# Reshaping a minibinder against an NlpC/P60 domain

A tryptophan stands out at this site, offering its broad indole ring from a loop of the target, an NlpC/P60 domain-containing protein from Actinomycetes. The binder is a helical miniprotein of 73 residues. All structures and changes in binding described here come from computation, and none has been measured.

Target sequence: METAIARAQSQVGIPYAWGGGNAFGPTAGVRDGASADIFGDFRKVGFDCSGLVQYAFSGAGIQLPQYTGHQYLRGEHVAPQDMQRGDLIFYGPGGSAHVAIYLGDGMMVEAPTSGGVVQETPVRWEGMSEHVVRLI

Starting binder: QSLEEKKKKFYHFMEAAYHGGARIENYSDEDIKLMYEYLKYILDNDKIFSKYSKDTKQLLKIFFKSFEERLNQ

Computed backbone of the complex, before any changes:
């Protein structure tokens, strides 16, 4: 558990890159034909939201798919009011909009969006999906 | 609007969702309608729908409900 969180926190400051990141670390972003291209994500080495989660949890021996929707369906589904340190917080229907890692005390670590960096920030409640995911 | 145009719009949403970047509030009502119509076509066509994995089938149903709710606002 703490290994996954430590791996995510070790990446604070690494650029967000659309399509970036995997189990082994940050990677080059890819073109999206839209706003990520405008921010130059394909020229950055970094993480998108789900790539950071893959990286974090691979260090704890948990292999996750890159697709946030598949991450959303994994593990134990817990009501957001019962979230605990290490749970995955999702946004949008089926986690389609975003994923972050809960740190406890109302804080999360995320790769937020193009133009940003991996950051620790207060949990955003607006748009949160119906459950968090506990992978242990 | 042709089936191909509806398909193109829906797969643009699916690609964004794959990367955790699909925000329904950023789509116009017309775009949501096109995506909804293609997704309804998928869900009503067993030859197409049966080919998806179990997980993908669940997510397609979640998206369908969300698009429908948006259009009924």
């Amino acid at each position: 558990m703490e290994t996954a969180i430590a791996r995510a926190q070790s990446q604070v400051g690494i650029p967000y890159a659309w399509g970036g990141g995997n189990a082994f670390g940050p990677t080059a972003g890819v073109r999206d034909g839209a706003s990520a291209d405008i921010f130059g994500d394909f020229r950055k080495v970094g993480f998108d939201c789900s790539g950071l989660v893959q990286y974090a949890f691979s260090g704890a021996g948990i292999q996750l798919p890159q697709y946030t929707g598949h991450q959303y369906l994994r593990g134990e589904h817990v009501a957001p009011q019962d979230m605990q340190r290490g749970d995955l917080i999702f946004y949008g229907p089926g986690g389609s909009a975003h994923v972050a890692i809960y740190l406890g005390d109302g804080m999360m670590v995320e790769a937020p969006t193009s133009g940003g960096v991996v950051q620790e920030t207060p949990v955003r409640w607006e748009g949160m999906s119906e459950h968090v995911v506990r992978l242990i | 609007q042709s089936l191909e145009e509806k398909k193109k719009k829906f797969y643009h949403f699916m690609e964004a969702a794959y990367h955790g970047g699909a925000r329904i509030e950023n789509y116009s009502d017309e775009d949501i309608k096109l995506m909804y119509e293609y997704l309804k076509y998928i869900l009503d066509n067993d030859k197409i729908f049966s080919k998806y994995s179990k997980d993908t089938k669940q997510l397609l149903k979640i998206f369908f409900k969300s698009f429908e709710e948006r259009l009924n606002q």

The end of the binder's first helix and the following loop meet the target's tryptophan, Trp18, along with its Tyr67, Thr68 and Ser96. The binder's fourth helix lies across the target's Gly69, Leu73, Arg74 and Pro93. Each candidate is built on the best design so far, the template, and compared with it.

## Y18A/F63W

With Y18A/F63W, predicted binding is much stronger. In the first helix, the binder's Tyr18 only leans on target Tyr67, whereas alanine keeps that contact and hydrogen-bonds through its backbone to target Thr68, perhaps because it allows a closer approach. In the fourth helix, Trp63 retains the phenylalanine's contact with target Pro93, gives up Ser96, and adds a hydrogen bond to the proline's backbone, which a phenyl ring cannot make. Either mutation could be responsible, and both enter the template.

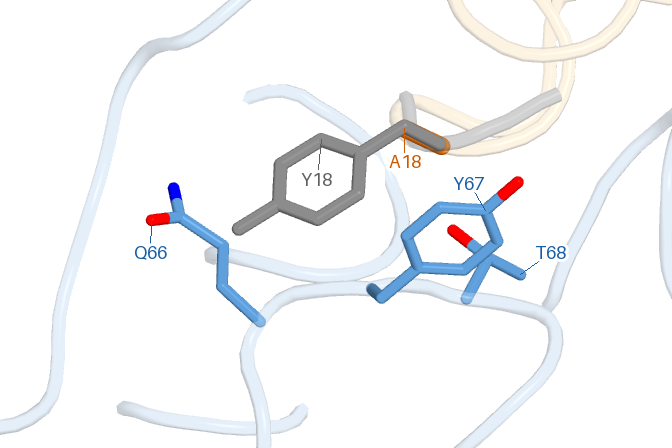
Y18A beside target Gln66, Tyr67 and Thr68, with the old side chain gray, the new one orange and target residues blue. These views use one predicted model apiece and draw its polar contacts as dashes; the discussion ignores those that don't recur across predictions.

## E15A/A18M/H19F/A22L

This candidate's predicted binding is far weaker, and it cannot be placed reliably on the target. In the template, the binder's Ala18 and Ala22 bring their backbones to target Thr68 and Ser96, where larger side chains may not fit. Phenylalanine also cannot reproduce the hydrogen bond from binder His19 to target Asp48. The template stays.

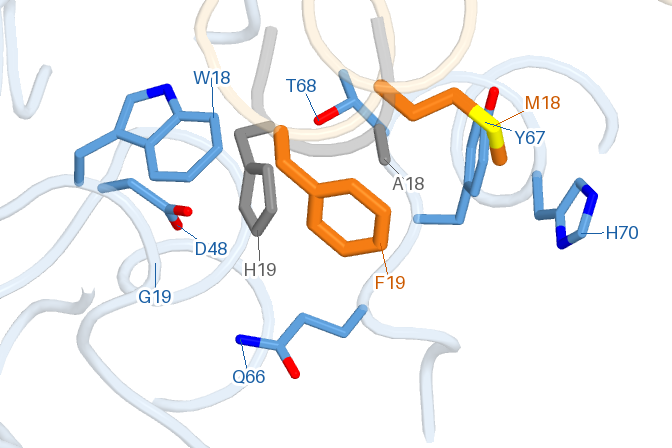
H19F and A18M laid onto the template's pose, near target Trp18, Asp48, Tyr67 and Thr68.

## R23D/T56D/S66A

R23D/T56D/S66A strengthens predicted binding and is carried forward. Each position keeps its target partner: loop residue 23 touches Ala97, while in the fourth helix 56 hydrogen-bonds to His70 and 66 touches Pro93. Aspartate may pair better with the histidine, and alanine suits both a helix and a nonpolar neighbor, but the contacts do not explain the gain.

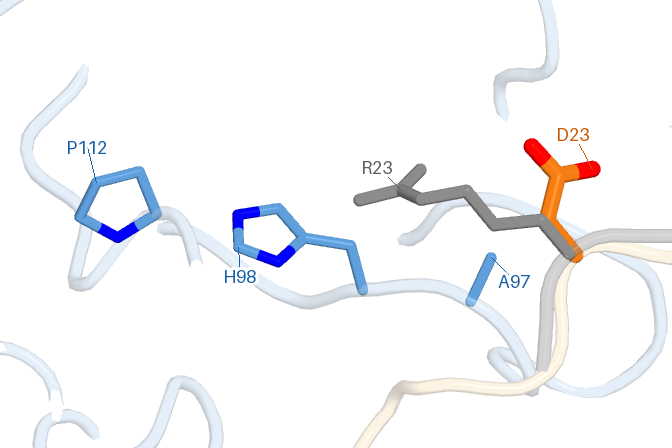
R23D with target Ala97, His98 and Pro112.

## A18N/G20R

Predicted binding is much weaker for A18N/G20R. Arginine at loop position 20 reaches target Trp18, Asp32 and Ser35, even forming a salt bridge. However, the backbone bonds from binder positions 18 and 20 to target Thr68 disappear, as do those from His19 to target Asp48 and Gly21 to target Ser96. The new contacts apparently cannot repay the disturbance to this turn, and neither mutation is kept.

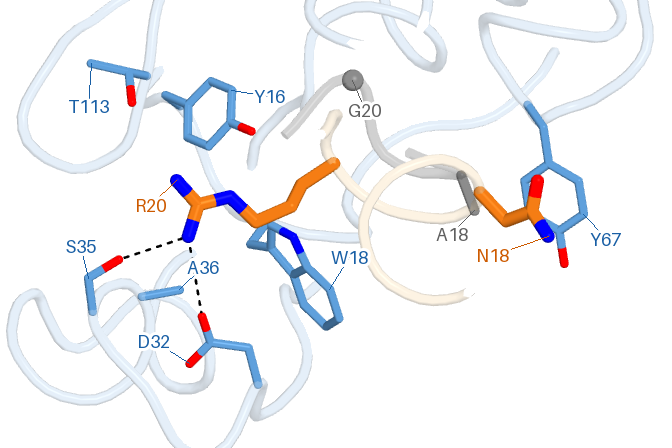
G20R and A18N among target Trp18, Asp32, Ser35 and Tyr67.

## M14E/E15K/D56P

Here predicted binding is weaker, so the template stands. The binder's Met14 has a backbone hydrogen bond to target Tyr67, while glutamate makes no lasting contact. Position 15 only grazes target Trp18 either way. Proline cannot supply the bond from Asp56 to target His70, and may also strain the fourth helix.

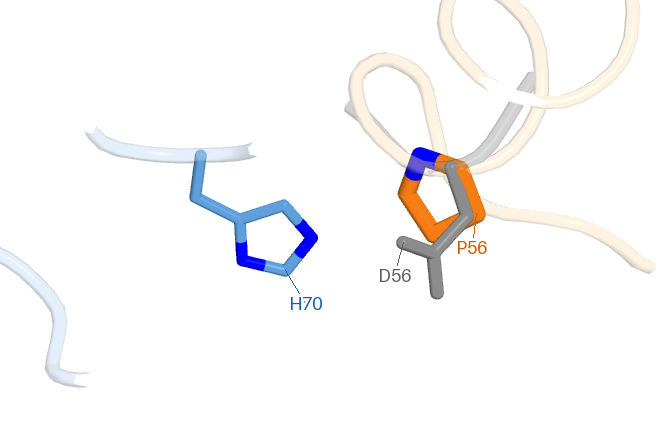
D56P opposite target His70.

## G21S

G21S alone makes predicted binding stronger. Serine preserves the loop's backbone bond to target Ser96 and adds a hydrogen bond to target Trp18. Its small hydroxyl group seems to fit this tight turn, linking target loops on either side. Binder Glu15 also settles against that tryptophan, and Leu59 against target Tyr67. Ser21 joins the template.

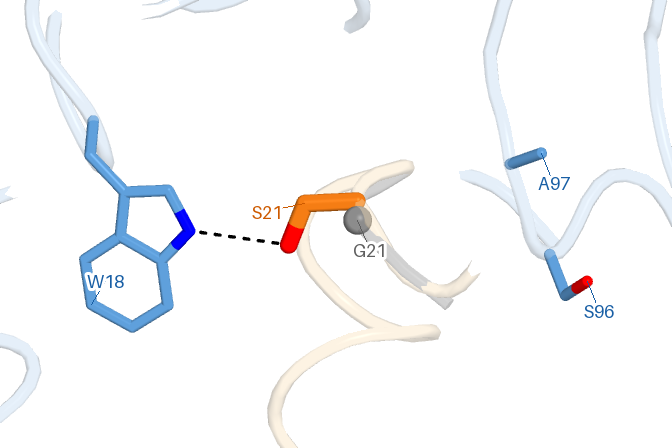
G21S with target Trp18, Ser96 and Ala97.

## K6Q/M35A/D55E

The candidate K6Q/M35A/D55E gives weaker predicted binding and is set aside. Binder positions 6 and 35 have no persistent target contact before or after. Glu55 keeps the aspartate's salt bridge to target Arg74 and its contacts with His70 and Leu73. Binder Phe13 loses target Ser96, but the cause is unclear; removing Met35 might loosen the binder's own fold.

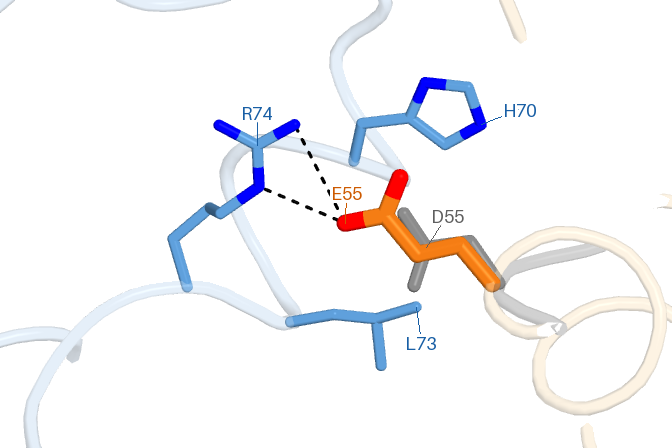
D55E beside target His70, Leu73 and Arg74.

## A18S/A22P/D23E/A66K

Predicted binding becomes far weaker, with no dependable placement of the binder. Proline is a plausible culprit: it lacks an amide hydrogen and restricts the chain just where Ala22 bonds through its backbone to target Ser96. Lysine also puts a long, charged side chain where Ala66 meets target Pro93. The effects cannot be separated, and the template is unchanged.

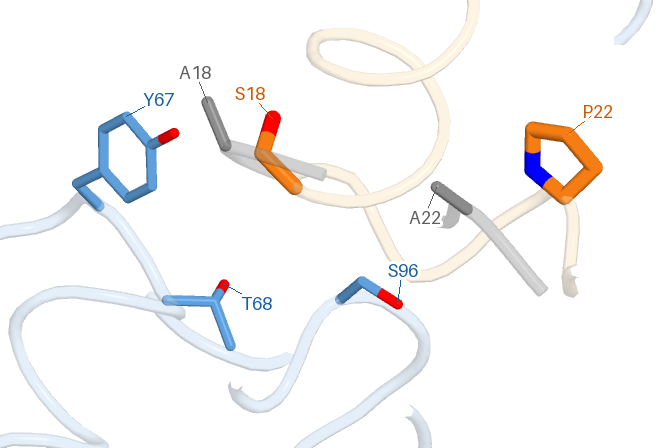
A18S and A22P laid onto the template's pose, by target Tyr67, Thr68 and Ser96.

## A17L

A17L by itself leaves predicted binding much weaker and the binder's position uncertain. Ala17 rests against target Ser96 near the end of the first helix. There is probably room for a methyl group and little more, so leucine would push the neighboring backbone away from its partners. Alanine stays.

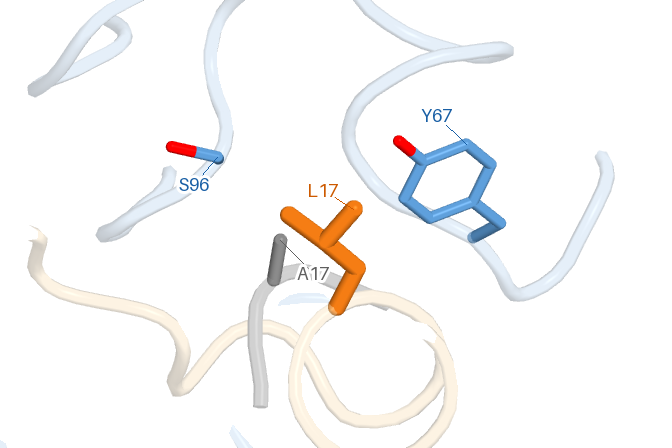
A17L with target Tyr67 and Ser96.

## L59M

Predicted binding is weaker with L59M. In the fourth helix, Leu59 covers target Tyr67, Gly69, Leu73 and Gly94. Methionine misses the tyrosine, while binder Phe13 and Ile62 lose target Ser96 and Gly94, respectively. Branched leucine seems to fill this patch better than a flexible, straight chain, and it is retained.

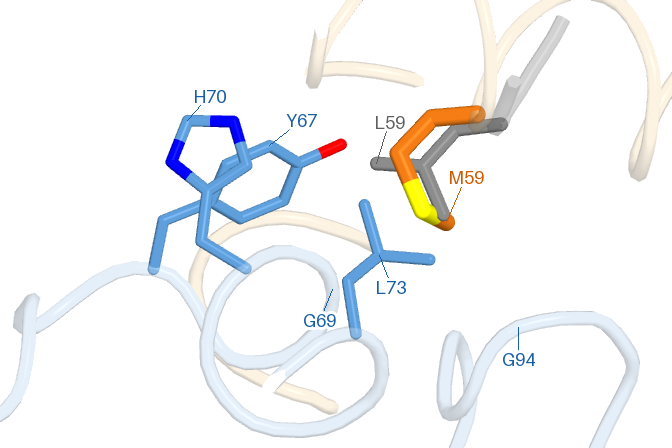
L59M among target Tyr67, Gly69, Leu73 and Gly94.

## H12K/A18S/A22G/Q58I

These mutations leave predicted binding about the same, and none is adopted. Binder Ser18 and Gly22 preserve their backbone-to-backbone bonds with target Thr68 and Ser96, though Ser18 loses a further bond and Gly22 the methyl contact. Ile58 touches target Leu73 as glutamine does, and position 12 stays out of the interface. Small residues appear tolerable at 18 and 22, although gains and losses could be cancelling.

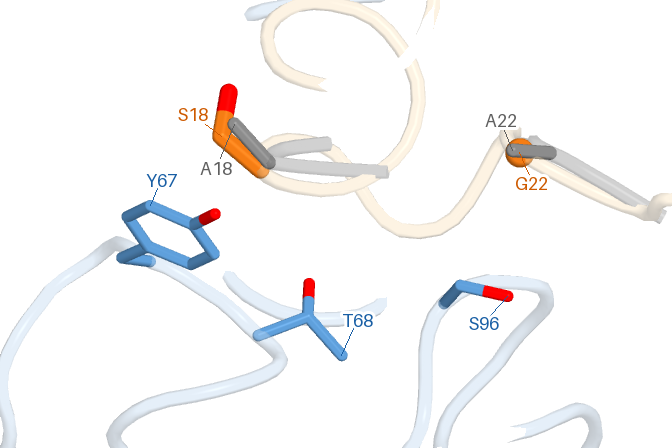
A18S and A22G facing target Tyr67, Thr68 and Ser96.

## I24K/I62L

For I24K/I62L, predicted binding is far weaker. Both isoleucines, one in the loop and one in the fourth helix, touch target Pro93 in the template. Lys24 instead hydrogen-bonds to target Ser114, and Leu62 trades Pro93 and Gly94 for target Tyr72. The binder's loop gains a backbone bond to target His98 but loses one to Ser96. Uncovering the proline is a likely cost, and the template is kept.

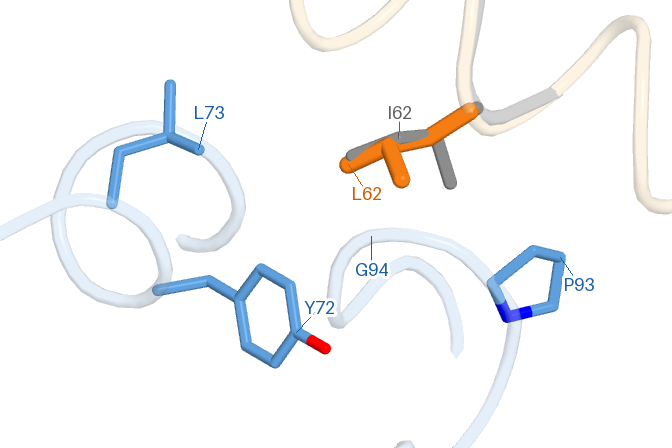
I62L with target Tyr72, Leu73, Pro93 and Gly94.

## D55N/L59M/I62L

This combination makes predicted binding much weaker, and no trustworthy complex emerges. Neutral asparagine cannot form the salt bridge from Asp55 to target Arg74. L59M is already unfavorable alone, and I62L again alters the side chain facing target Pro93 and Gly94. The fourth helix probably loses its fit at several points, and the candidate is dropped.

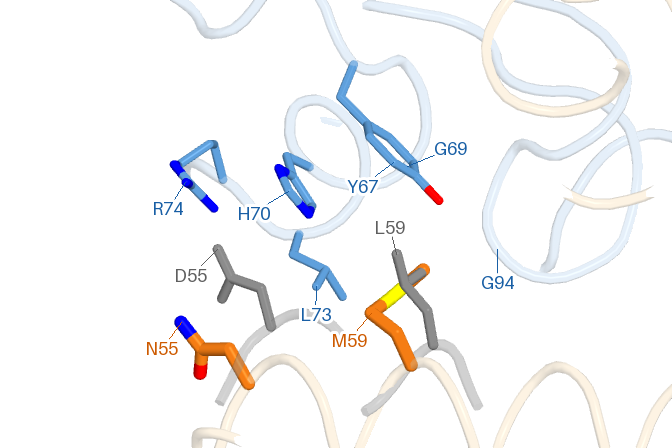
L59M and D55N laid onto the template's pose, near target Gly69, Leu73, Arg74 and Gly94.

## F13E/L59F

Much weaker predicted binding follows F13E/L59F, again without a reliable placement. Glutamate substitutes a charge for the ring that the binder's first helix sets against target Ser96. Phenylalanine may be too bulky where Leu59 approaches target Gly69 and Gly94. Either could be responsible, and the template stands.

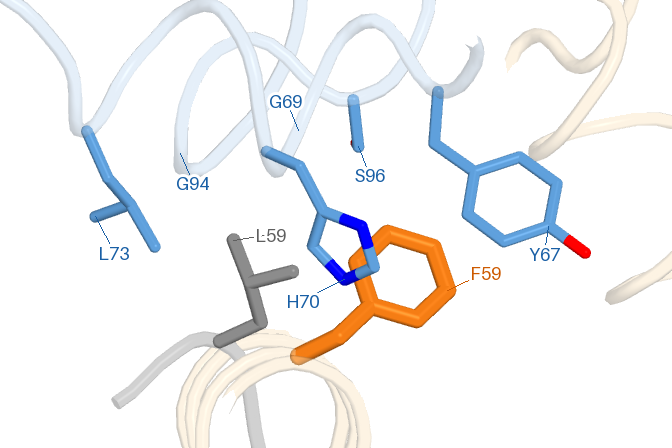
L59F amid target Tyr67, Gly69, Leu73 and Gly94.

## E15R/A16K/I24L/Q58I

Predicted binding is stronger with E15R/A16K/I24L/Q58I. Arg15 keeps the glutamate's contact with target Trp18 and adds a hydrogen bond to the backbone of target Arg31. Where Ala16 only brushes target Ser96, lysine lies along Trp18 and forms a salt bridge to target Asp32. Long basic side chains suit an indole with an acid nearby. Leu24 and Ile58 maintain contact with target Pro93 and Leu73, though Leu59 loses target Tyr67. The basic pair is the likeliest source of the gain, but is not tested separately. All four enter the template.

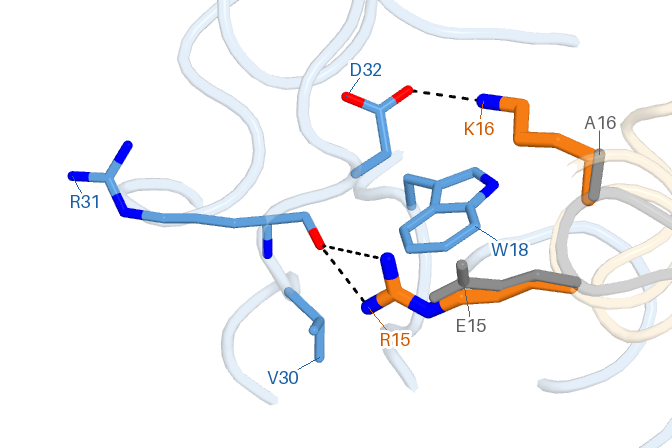
E15R and A16K with target Trp18, Val30, Arg31 and Asp32.

## F13M/L24A/D56S

F13M/L24A/D56S yields far weaker predicted binding and is not kept. Binder Met13 loses target Ser96, Ala24 no longer reaches target Pro93, and Ser56 gives up the bond to target His70. The binder shifts, gaining contacts through Ala17 and His19 but breaking the links from Arg15 to target Arg31 and from Lys16 to target Trp18 and Asp32. The replaced side chains may together hold its orientation.

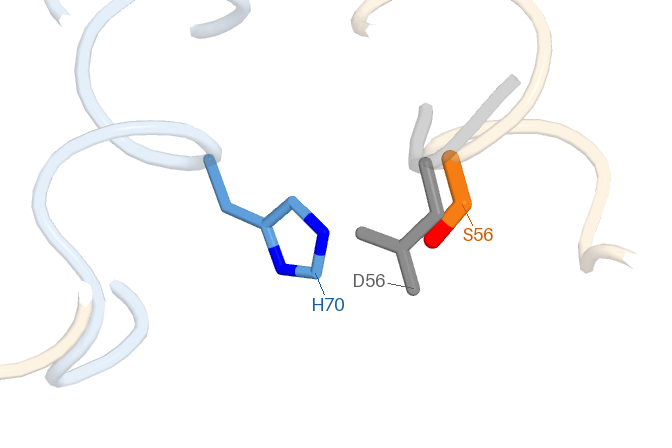
D56S opposite target His70.

## K16I/G20Y/W63N

With these mutations, predicted binding is much weaker and the binder's placement is unresolved. Isoleucine cannot make Lys16's salt bridge to target Asp32. Tyrosine probably crowds the turn where Gly20 bonds to target Thr68, and asparagine removes the large ring that Trp63 lays against target Pro93. The template remains.

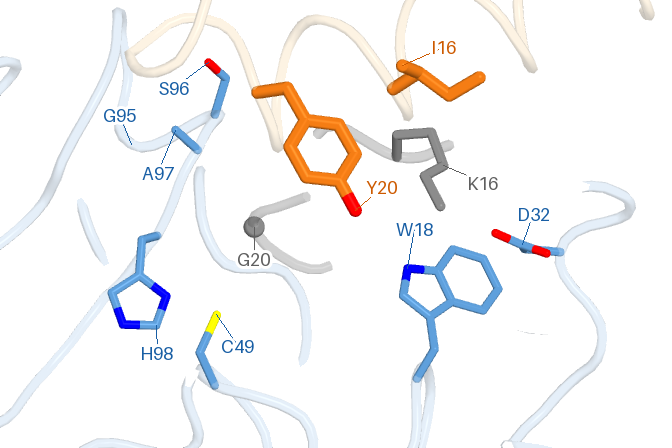
G20Y and K16I laid onto the template's pose, near target Trp18, Asp32, Cys49 and His98.

## D55E/I62T

D55E/I62T leaves predicted binding far weaker and is discarded. Glu55 retains the salt bridge to target Arg74, but the smaller, polar Thr62 loses target Pro93 and scarcely reaches Gly94. Contacts also rearrange in the first helix, where Phe13 and Ala17 leave target Ser96 and Arg15 leaves target Trp18. Lost nonpolar contact at 62 is a plausible cause, although both candidates carrying D55E fare worse than their templates.

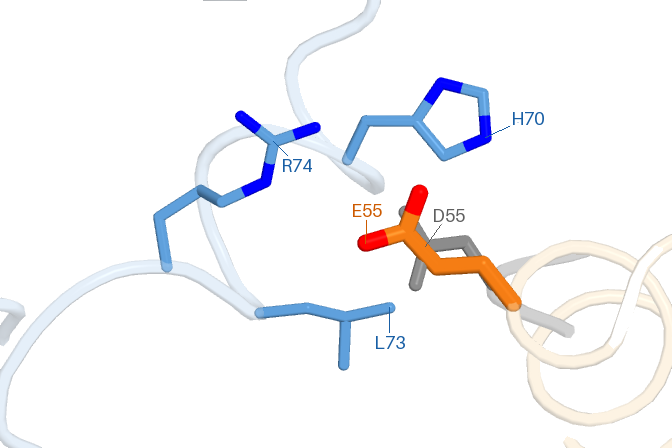
D55E with target His70, Leu73 and Arg74.

## The resulting design

The best design carries E15R/A16K/Y18A/G21S/R23D/I24L/T56D/Q58I/F63W/S66A. Its predicted binding is much stronger than that of the starting binder, and its interface is modelled with confidence.

Final binder: QSLEEKKKKFYHFMRKAAHGSADLENYSDEDIKLMYEYLKYILDNDKIFSKYSKDDKILLKIWFKAFEERLNQ

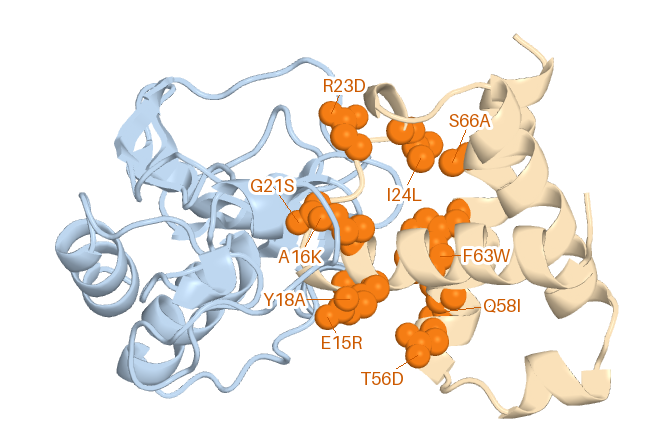
The whole final complex, with the target pale blue, the binder pale orange and side chains that differ from the start as orange spheres.

## What this target wants

The predictions favor a compact turn that brings the binder's backbone to target Thr68 and Ser96. That means alanine at 17, small residues at 18 and 22, glycine at 20 and serine at 21. Around target Trp18, they favor long basic side chains at 15 and 16, reaching the Arg31 backbone and Asp32, and histidine at 19 for Asp48.

They also favor well-fitted nonpolar side chains: Phe13 against target Ser96, Leu59 over Gly69, Leu73 and Gly94, and Leu24 or Ile24, Ile62 and Trp63 around Pro93. Aspartates at 55 and 56 suit target Arg74 and His70.

The changes to avoid are bulk in the turn, proline at 22 or 56, reshaping Leu59, and uncovering target Pro93, even in exchange for new polar contacts. Only G21S, A17L and L59M are tested alone, so the other preferences are inferred from combinations.